# Side-chain edits to a minibinder against an NTF2 family protein

The target is a bacterial protein of the nuclear transport factor 2 (NTF2) family, possibly one domain of a longer chain. Its site combines a helical stretch, several strands and their neighbouring loops, and presents both aromatic and charged side chains. The binder is a helical protein of 69 residues. All structures and binding outcomes here are computational predictions, and none comes from an assay.

Target sequence: MRRLLLLLSLAALALPARAQAPEADPADVGTISAILDAVYDVISGPATEARDWDRFRSLLHPEARLIPLGQRPDSSWAPAVIWSVEDYVAYGSNAFANAPLFQGKGFYEVESARRIERYAHLAHAWSTYESRLDPDEEPFARGINSFQLVHDGARWWVLAITWEQESPATPIPAPYLPE

Starting binder: GRKELIKRFREIEANPDPDEQVEEMLEVFRELKEEGDEEGARALAAMAVFHFFPNGLEDKLDEFIEAVQ

Predicted starting complex, target first:
């Protein structure tokens, strides 16, 4: 009893400070539509502008996962990577470091259609995206983001994003295209 | 145009060999540059970045970047 209570006390005192996201702008996280818009806005911009990765972190739960889906060399569709928030920040920072390769353009991911379903503190969105190097150029890719969202009583959090790029074998279905 | 470039890139992605993917992407990139199609060339480069990173093939992306610089 006494030794068990001491061990529980030491374990509680030894626990690391819980990782926390940076403070969110309330306007970004007050509604489902707002947080979806903020995700696209924060990753988009010209090559001359560093992304606000603290804003990005403020939108995603610290334990969130980001999972791109594509066909593996063995023809399976198993995810090659399951990214943490920090893994994605490293990916995005490296992608924009390749700006000379993109000839001084940027990266813009814009939603073209969304379908939201909510049950209380849970929500899901199918979010069709287009990716461009410049707002005035043709997309180089499009696909669907699947967002899992949770409301903690004060604000919305992105808990997971999984996505797949459109290919000839996987055309985007009509209900998920712009009207 | 862009529709043809995307189709061509999807055909490269269907090749199971990542080394051959890099070689084929470089061939397309060089053709676009020789034709003066700078918009197409940078779109091809973007497709390569967003292909290799999500597939855990950062070493192949590094090879592509080195070859086109």
């Amino acid at each position: 009893m006494r030794r068990l209570l001491l061990l529980l006390s030491l374990a509680a005192l030894a626990l690391p400070a819980r990782a926390q996201a940076p403070e969110a702008d309330p306007a970004d996280v007050g509604t489902i539509s707002a947080i979806l818009d903020a995700v696209y806005d924060v990753i988009s911009g010209p090559a001359t502008e560093a992304r606000d990765w603290d804003r990005f972190r403020s939108l995603l739960h610290p334990e969130a996962r980001l999972i791109p889906l594509g066909q593996r060399p063995d023809s399976s569709w198993a995810p090659a990577v399951i990214w943490s928030v920090e893994d994605y920040v490293a990916y995005g920072s490296n992608a924009f470091a390749n700006a000379p390769l993109f000839q001084g353009k940027g990266f813009y991911e814009v939603e073209s259609a969304r379908r939201i379903e909510r049950y209380a503190h849970l929500a899901h969105a199918w979010s069709t995206y287009e990716s461009r190097l410049d707002p005035d150029e043709e997309p180089f890719a499009r696909g669907i983001n699947s967002f899992q969202l949770v409301h903690d009583g004060a604000r919305w959090w992105v808990l997971a994003i999984t996505w797949e790029q459109e290919s000839p074998a996987t055309p985007i279905p009509a209900p998920y295209l712009p009207e | 145009g862009r529709k043809e470039l995307i189709k061509r890139f999807r055909e490269i992605e269907a090749n199971p060999d990542p080394d051959e993917q890099v070689e084929e992407m470089l061939e397309v990139f060089r053709e676009l540059k020789e034709e003066g199609d700078e918009e197409g060339a940078r779109a091809l480069a973007a497709m390569a970045v967003f292909h290799f990173f999500p597939n855990g093939l950062e070493d192949k992306l590094d090879e592509f970047i080195e070859a086109v610089q």

Edits always refer to the binder. Each is made on the working design, the best so far, and compared with it.

Design 1. R10L replaces a first-helix arginine that hydrogen-bonds to the backbone of target Glu166 and rests against Ser167 and Pro168. The predicted affinity is lower, and the edit is dropped. Leucine keeps the packing but has no side-chain donor, so the lost hydrogen bond is a likely cost.

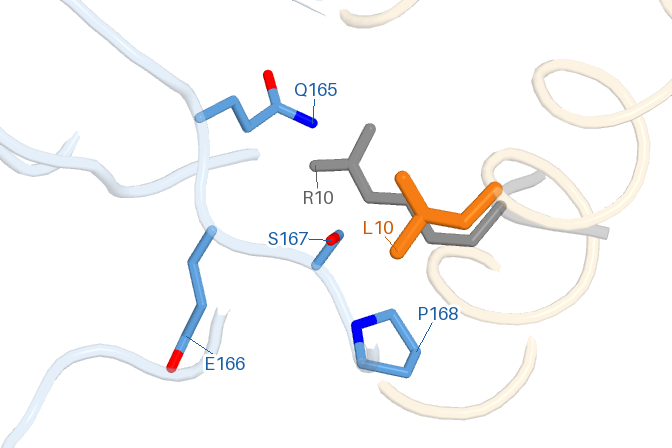
R10L beside target Glu166, Ser167 and Pro168, with the old side chain gray, the new one orange and target residues blue. In every panel, a dashed line is a polar contact in that particular model; only those that persist from model to model count as bonds in the text.

Design 2. R42W+F50V+N55I alters the third helix. Binder Arg42 touches target Phe102, Gln103 and Lys105 and pairs with Glu137; Phe50 lies against target Tyr91, Phe107 and Phe140; Asn55 makes only glancing contacts. The modelled binder holds on more loosely, and the set is discarded. Tryptophan reaches only target Leu101, valine keeps only Phe140, and isoleucine meets Gly70. Reduced aromatic packing may be responsible, but no edit is isolated.

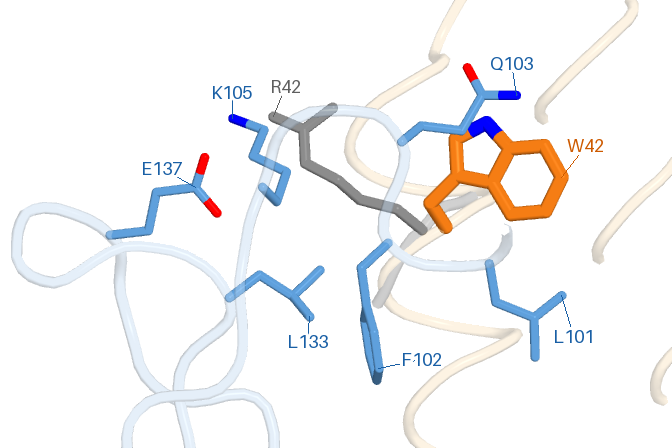
R42W with target Leu101, Phe102, Gln103, Lys105 and Glu137.

Design 3. P54G removes a third-helix proline that sits against target Pro68 and Trp83. Predicted binding improves greatly, and this becomes the working design. The binder shifts its pose, and the glycine backbone hydrogen-bonds to target Trp163. At the first helix, binder Arg2 trades its contacts with target Glu138 for a salt bridge to Glu137. Removing the rigid ring probably lets the backbone settle into a better fit.

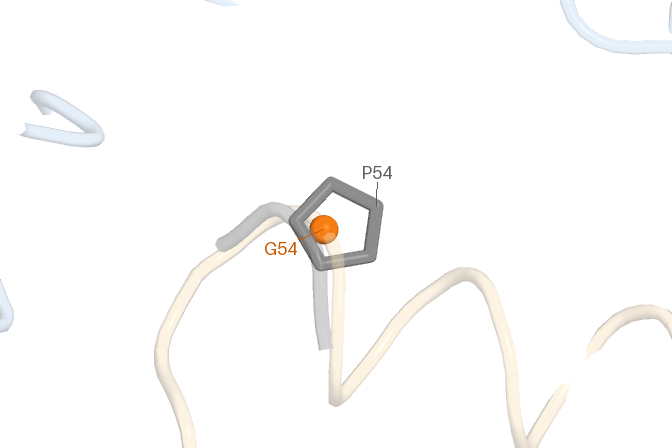
P54G, with the old binder laid onto the new pose and no target residue near enough to draw.

Design 4. R42D reverses the charge of binder Arg42, which in the shifted pose touches only target Leu101. The computed affinity is about the same, so arginine stays. Aspartate lies against target Phe102 and Gln103, suggesting that charge here matters little in this pose.

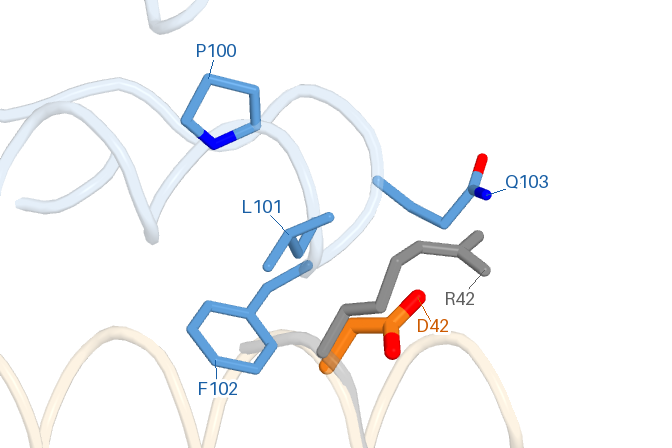
R42D with target Leu101, Phe102 and Gln103.

Design 5. E13R replaces a first-helix glutamate that hydrogen-bonds to target Gln165. The binder is predicted to hold on about as tightly, and the edit is not kept. Arginine contacts target Ala141 and Gln165 and bonds to the Glu166 backbone, while binder Arg10 loses its salt bridge to Glu166. The gains and losses may cancel.

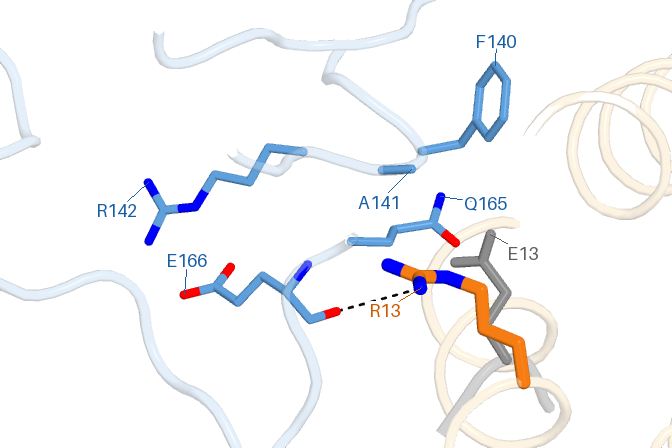
E13R with target Ala141, Gln165 and Glu166.

Design 6. R2A shortens binder Arg2, which pairs with target Glu137 but also lies near the like-charged Lys105. Predicted binding is essentially unchanged, and the working design stands. Alanine only grazes Glu137, so an attraction and a repulsion may have been removed together.

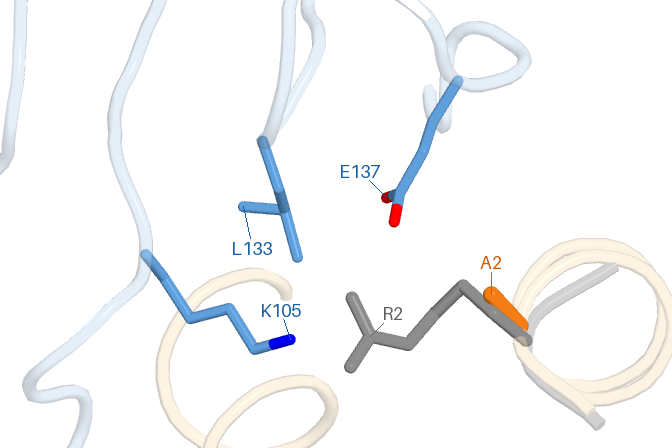
R2A with target Lys105 and Glu137.

Design 7. E58P replaces a fourth-helix glutamate that lies against target Tyr91 and hydrogen-bonds to it. The predicted affinity is higher, and the edit is carried forward. Proline contacts both Trp83 and Tyr91 of the target, and binder Leu61 now reaches target Ala95. A nonpolar ring probably suits this aromatic surface better than a carboxylate does, and proline is readily accommodated near the start of a helix.

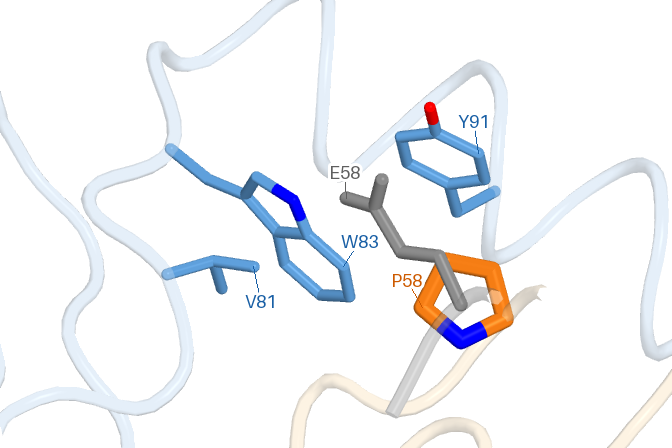
E58P with target Val81, Trp83 and Tyr91.

Design 8. E35K reverses a charge in the second helix, at a position with no lasting target contact. The modelled binder holds on about as tightly, and glutamate is retained. Lysine also stays clear of the target, which likely explains the indifference.

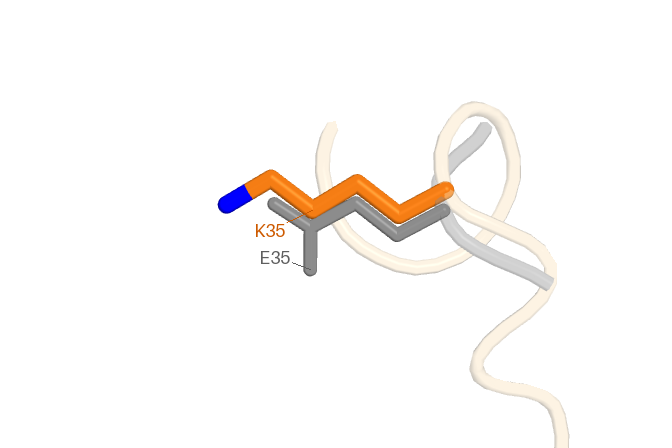
E35K, with no target residue near enough to draw.

Design 9. F9L+F53R+L61M changes three hydrophobic residues. Binder Phe9 touches target Phe140, Phe53 nestles among target Trp83, Tyr88, Tyr91, Gly92 and Ala95, and Leu61 meets target Ala95. Predicted binding falls sharply, and the set is rejected. The new leucine loses contact, arginine makes only a hydrogen bond to target Tyr88, and methionine lies against Asn94. Putting a charge in place of a well-enclosed ring is the likeliest cause, though the other edits may contribute.

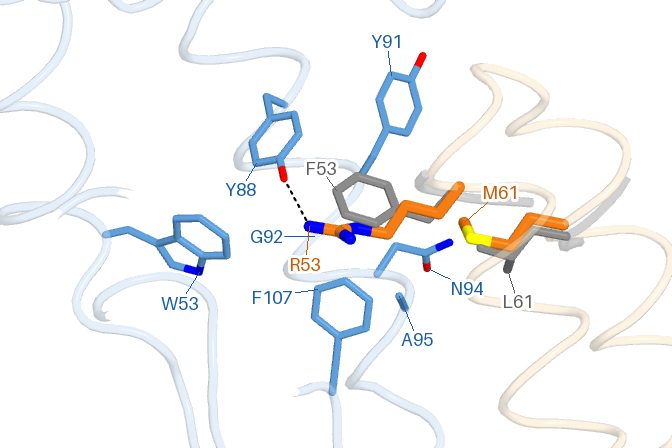
F53R and L61M with target Tyr88, Tyr91, Gly92, Asn94 and Ala95.

Design 10. E39D+R42G+I65V shortens three side chains. Binder Glu39 pairs with target Lys105, Arg42 now spans target Leu101 to Gln103 and bonds to the Gln103 backbone, and Ile65 in the fourth helix touches target Asn98. The computed affinity is higher, and all three edits enter the working design. Aspartate keeps the salt bridge, glycine only brushes the target, and valine contacts both Asn98 and Leu101. Binder Phe50 also gains target Ala95, and binder Val68 gains Leu101. Less bulk may allow closer seating, but no single edit can take the credit.

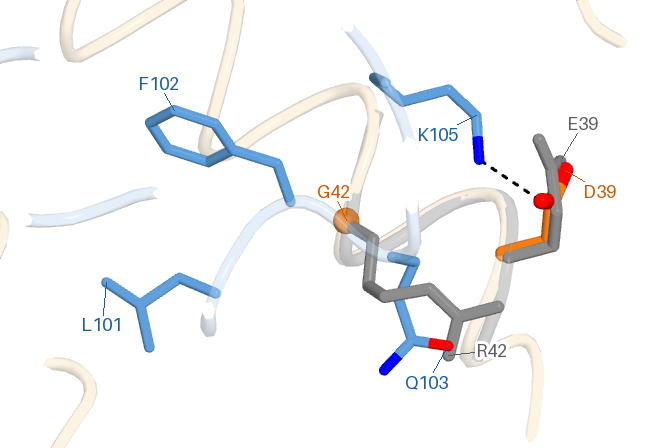
R42G and E39D with target Leu101, Phe102, Gln103 and Lys105.

Design 11. R2M removes the charge of binder Arg2, still paired with target Glu137 and close to Lys105. The binder is expected to hold on about as tightly, and the edit is set aside. Methionine rests against Glu137, while binder Lys3 forms a salt bridge to target Glu138. As with alanine, the charge at position 2 appears dispensable.

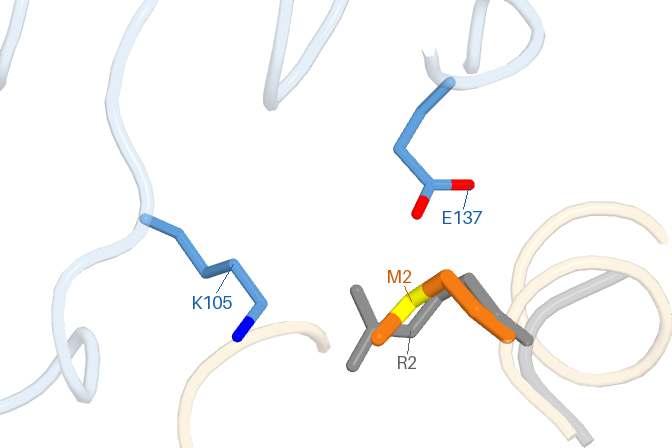
R2M with target Lys105 and Glu137.

Design 12. R2H puts an imidazole in place of the same arginine, between target Lys105 and Glu137. Predicted binding is about level, so arginine remains. Histidine touches both residues and hydrogen-bonds to Glu137 through side chain and backbone. The similar results for all three substitutions suggest that this position contributes little overall.

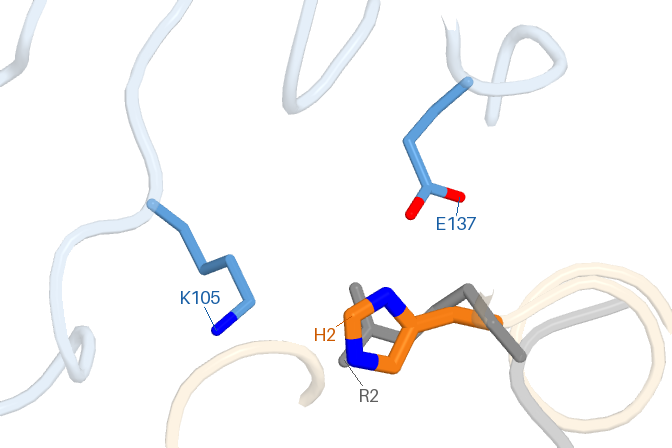
R2H with target Lys105 and Glu137.

Design 13. A46Q+L61R+V65L enlarges three side chains. Binder Ala46, in the third helix, faces target Phe102, Leu61 touches target Ala95, and Val65 touches target Asn98 and Leu101. The predicted affinity is far lower, and the set is dropped. Glutamine extends to target Lys105 and Leu133, bonding to the Lys105 backbone; arginine scarcely meets the target; leucine moves onto Phe102. Binder Phe9 and Arg10 both lose target Phe140. The added bulk may unseat the first helix, although the edits cannot be separated.

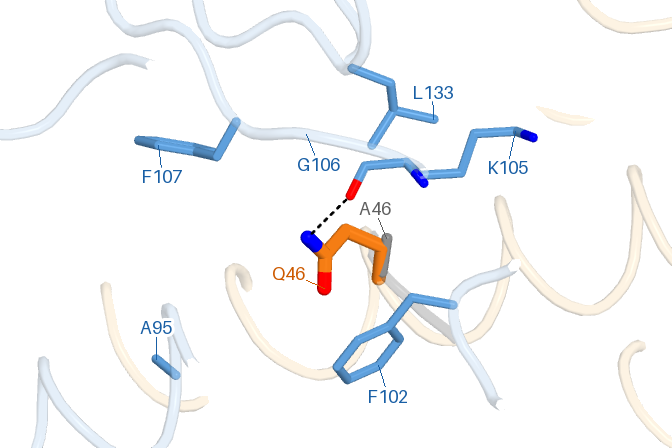
A46Q with target Phe102, Lys105 and Leu133.

Design 14. K3A trims a first-helix lysine that lies against target Glu138. The modelled binder holds on about as tightly, and lysine is kept. Alanine has no persistent contact, implying that this peripheral interaction is worth little.

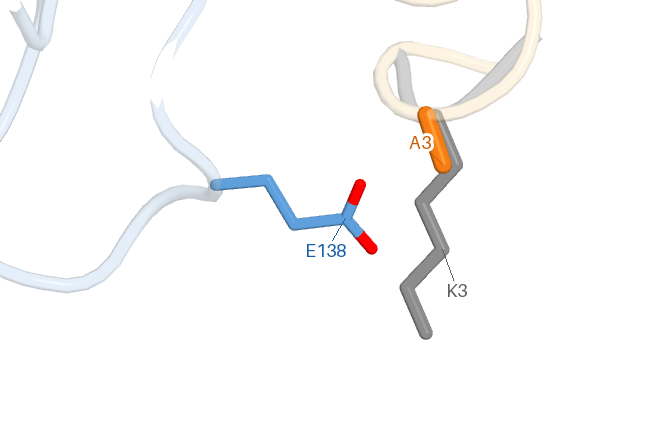
K3A with target Glu138.

Design 15. F53N replaces only the binder phenylalanine enclosed by target Trp83, Tyr88, Tyr91, Gly92 and Ala95. Predicted binding is greatly reduced, and the edit is rejected. No reliable pose emerges, so new contacts cannot be described. Together with the arginine in design 9, this suggests that the pocket needs a large nonpolar side chain.

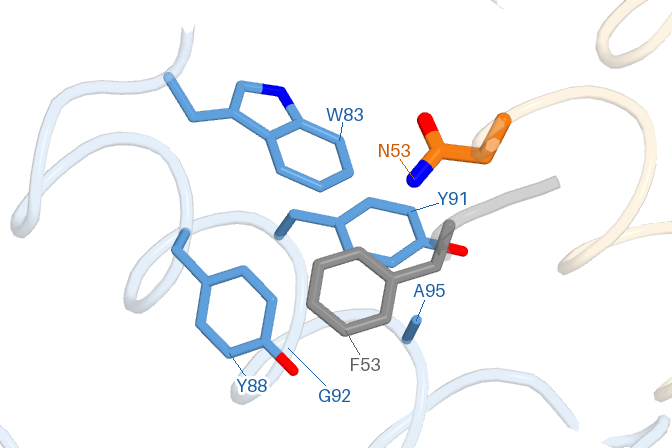
F53N with target Trp83, Tyr88, Tyr91, Gly92 and Ala95.

Design 16. L61A shortens binder Leu61, which touches target Ala95. The computed affinity is about the same, and leucine stays. Alanine loses the contact, apparently at little cost. Loss of this leucine's packing is therefore unlikely to explain designs 9 and 13, though methionine and arginine are not tested alone.

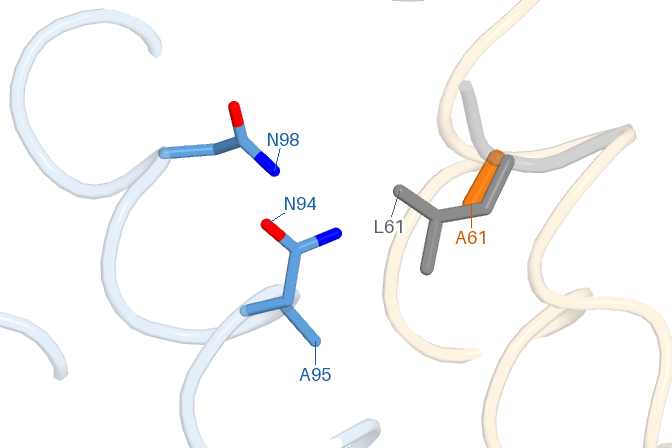
L61A with target Asn94, Ala95 and Asn98.

Design 17. D39Y replaces the third-helix aspartate paired with target Lys105. The binder is predicted to hold on about as tightly, and the edit is not adopted. Tyrosine lies against target Gln103, and binder Ala46 gains target Leu133. This packing may offset the lost salt bridge.

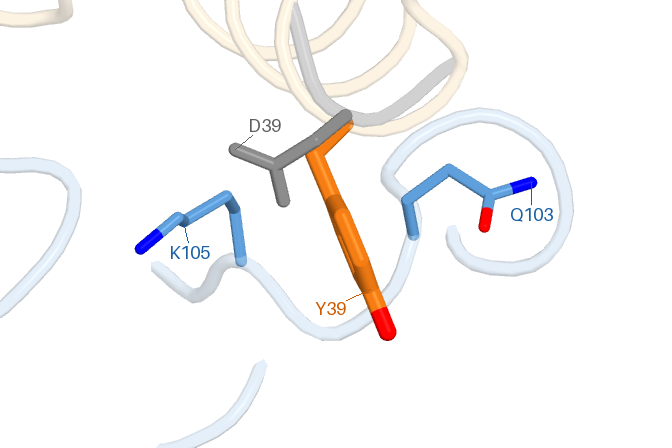
D39Y with target Gln103 and Lys105.

Design 18. K3R exchanges binder Lys3, beside target Glu138, for another basic residue. Predicted binding shows no real change, and the working design stands. Arginine keeps the contact and adds a salt bridge, whose benefit is probably limited by competition from water.

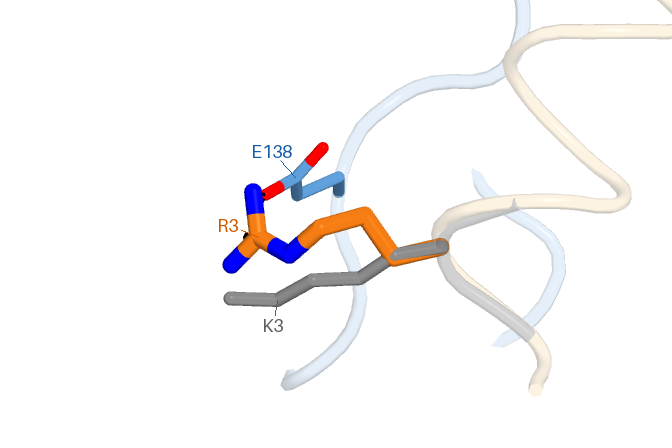
K3R with target Glu138.

The best overall is design 10, which carries E39D+R42G+P54G+E58P+I65V. It is predicted to bind far better than the starting binder, and its interface is modelled with confidence.

Final binder: GRKELIKRFREIEANPDPDEQVEEMLEVFRELKEEGDEDGAGALAAMAVFHFFGNGLPDKLDEFVEAVQ

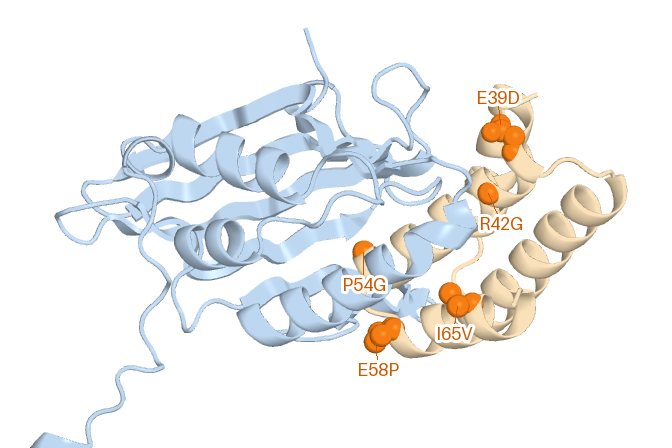
The final complex, with the target pale blue, the binder pale orange and side chains that differ from the start as orange spheres.

The predictions favor a hydrophobic core centred on the binder's third helix. Binder position 53 calls for a large nonpolar ring, here phenylalanine, among target Trp83, Tyr88, Tyr91, Gly92 and Ala95. Beside it, glycine at binder position 54 offers its backbone to target Trp163, and proline at 58 covers target Trp83 and Tyr91. Binder Phe50 meets target Phe96, Phe102 and Phe107, while binder Phe9 covers target Phe140, though neither is tested alone.

Near target Asn98 to Lys105, the predictions lean toward compact residues at binder positions 39, 42, 46 and 65, on evidence from combined edits. Arginine is preferred to leucine at binder position 10, near target Glu166, at least in the starting pose. Binder positions 2, 3, 13, 35, 39 and 61 tolerate the single substitutions tried, and extra polar contacts at the rim bring no predicted gain. The changes to avoid are a polar or charged residue at binder position 53, proline at 54, and enlarging 46, 61 and 65 together.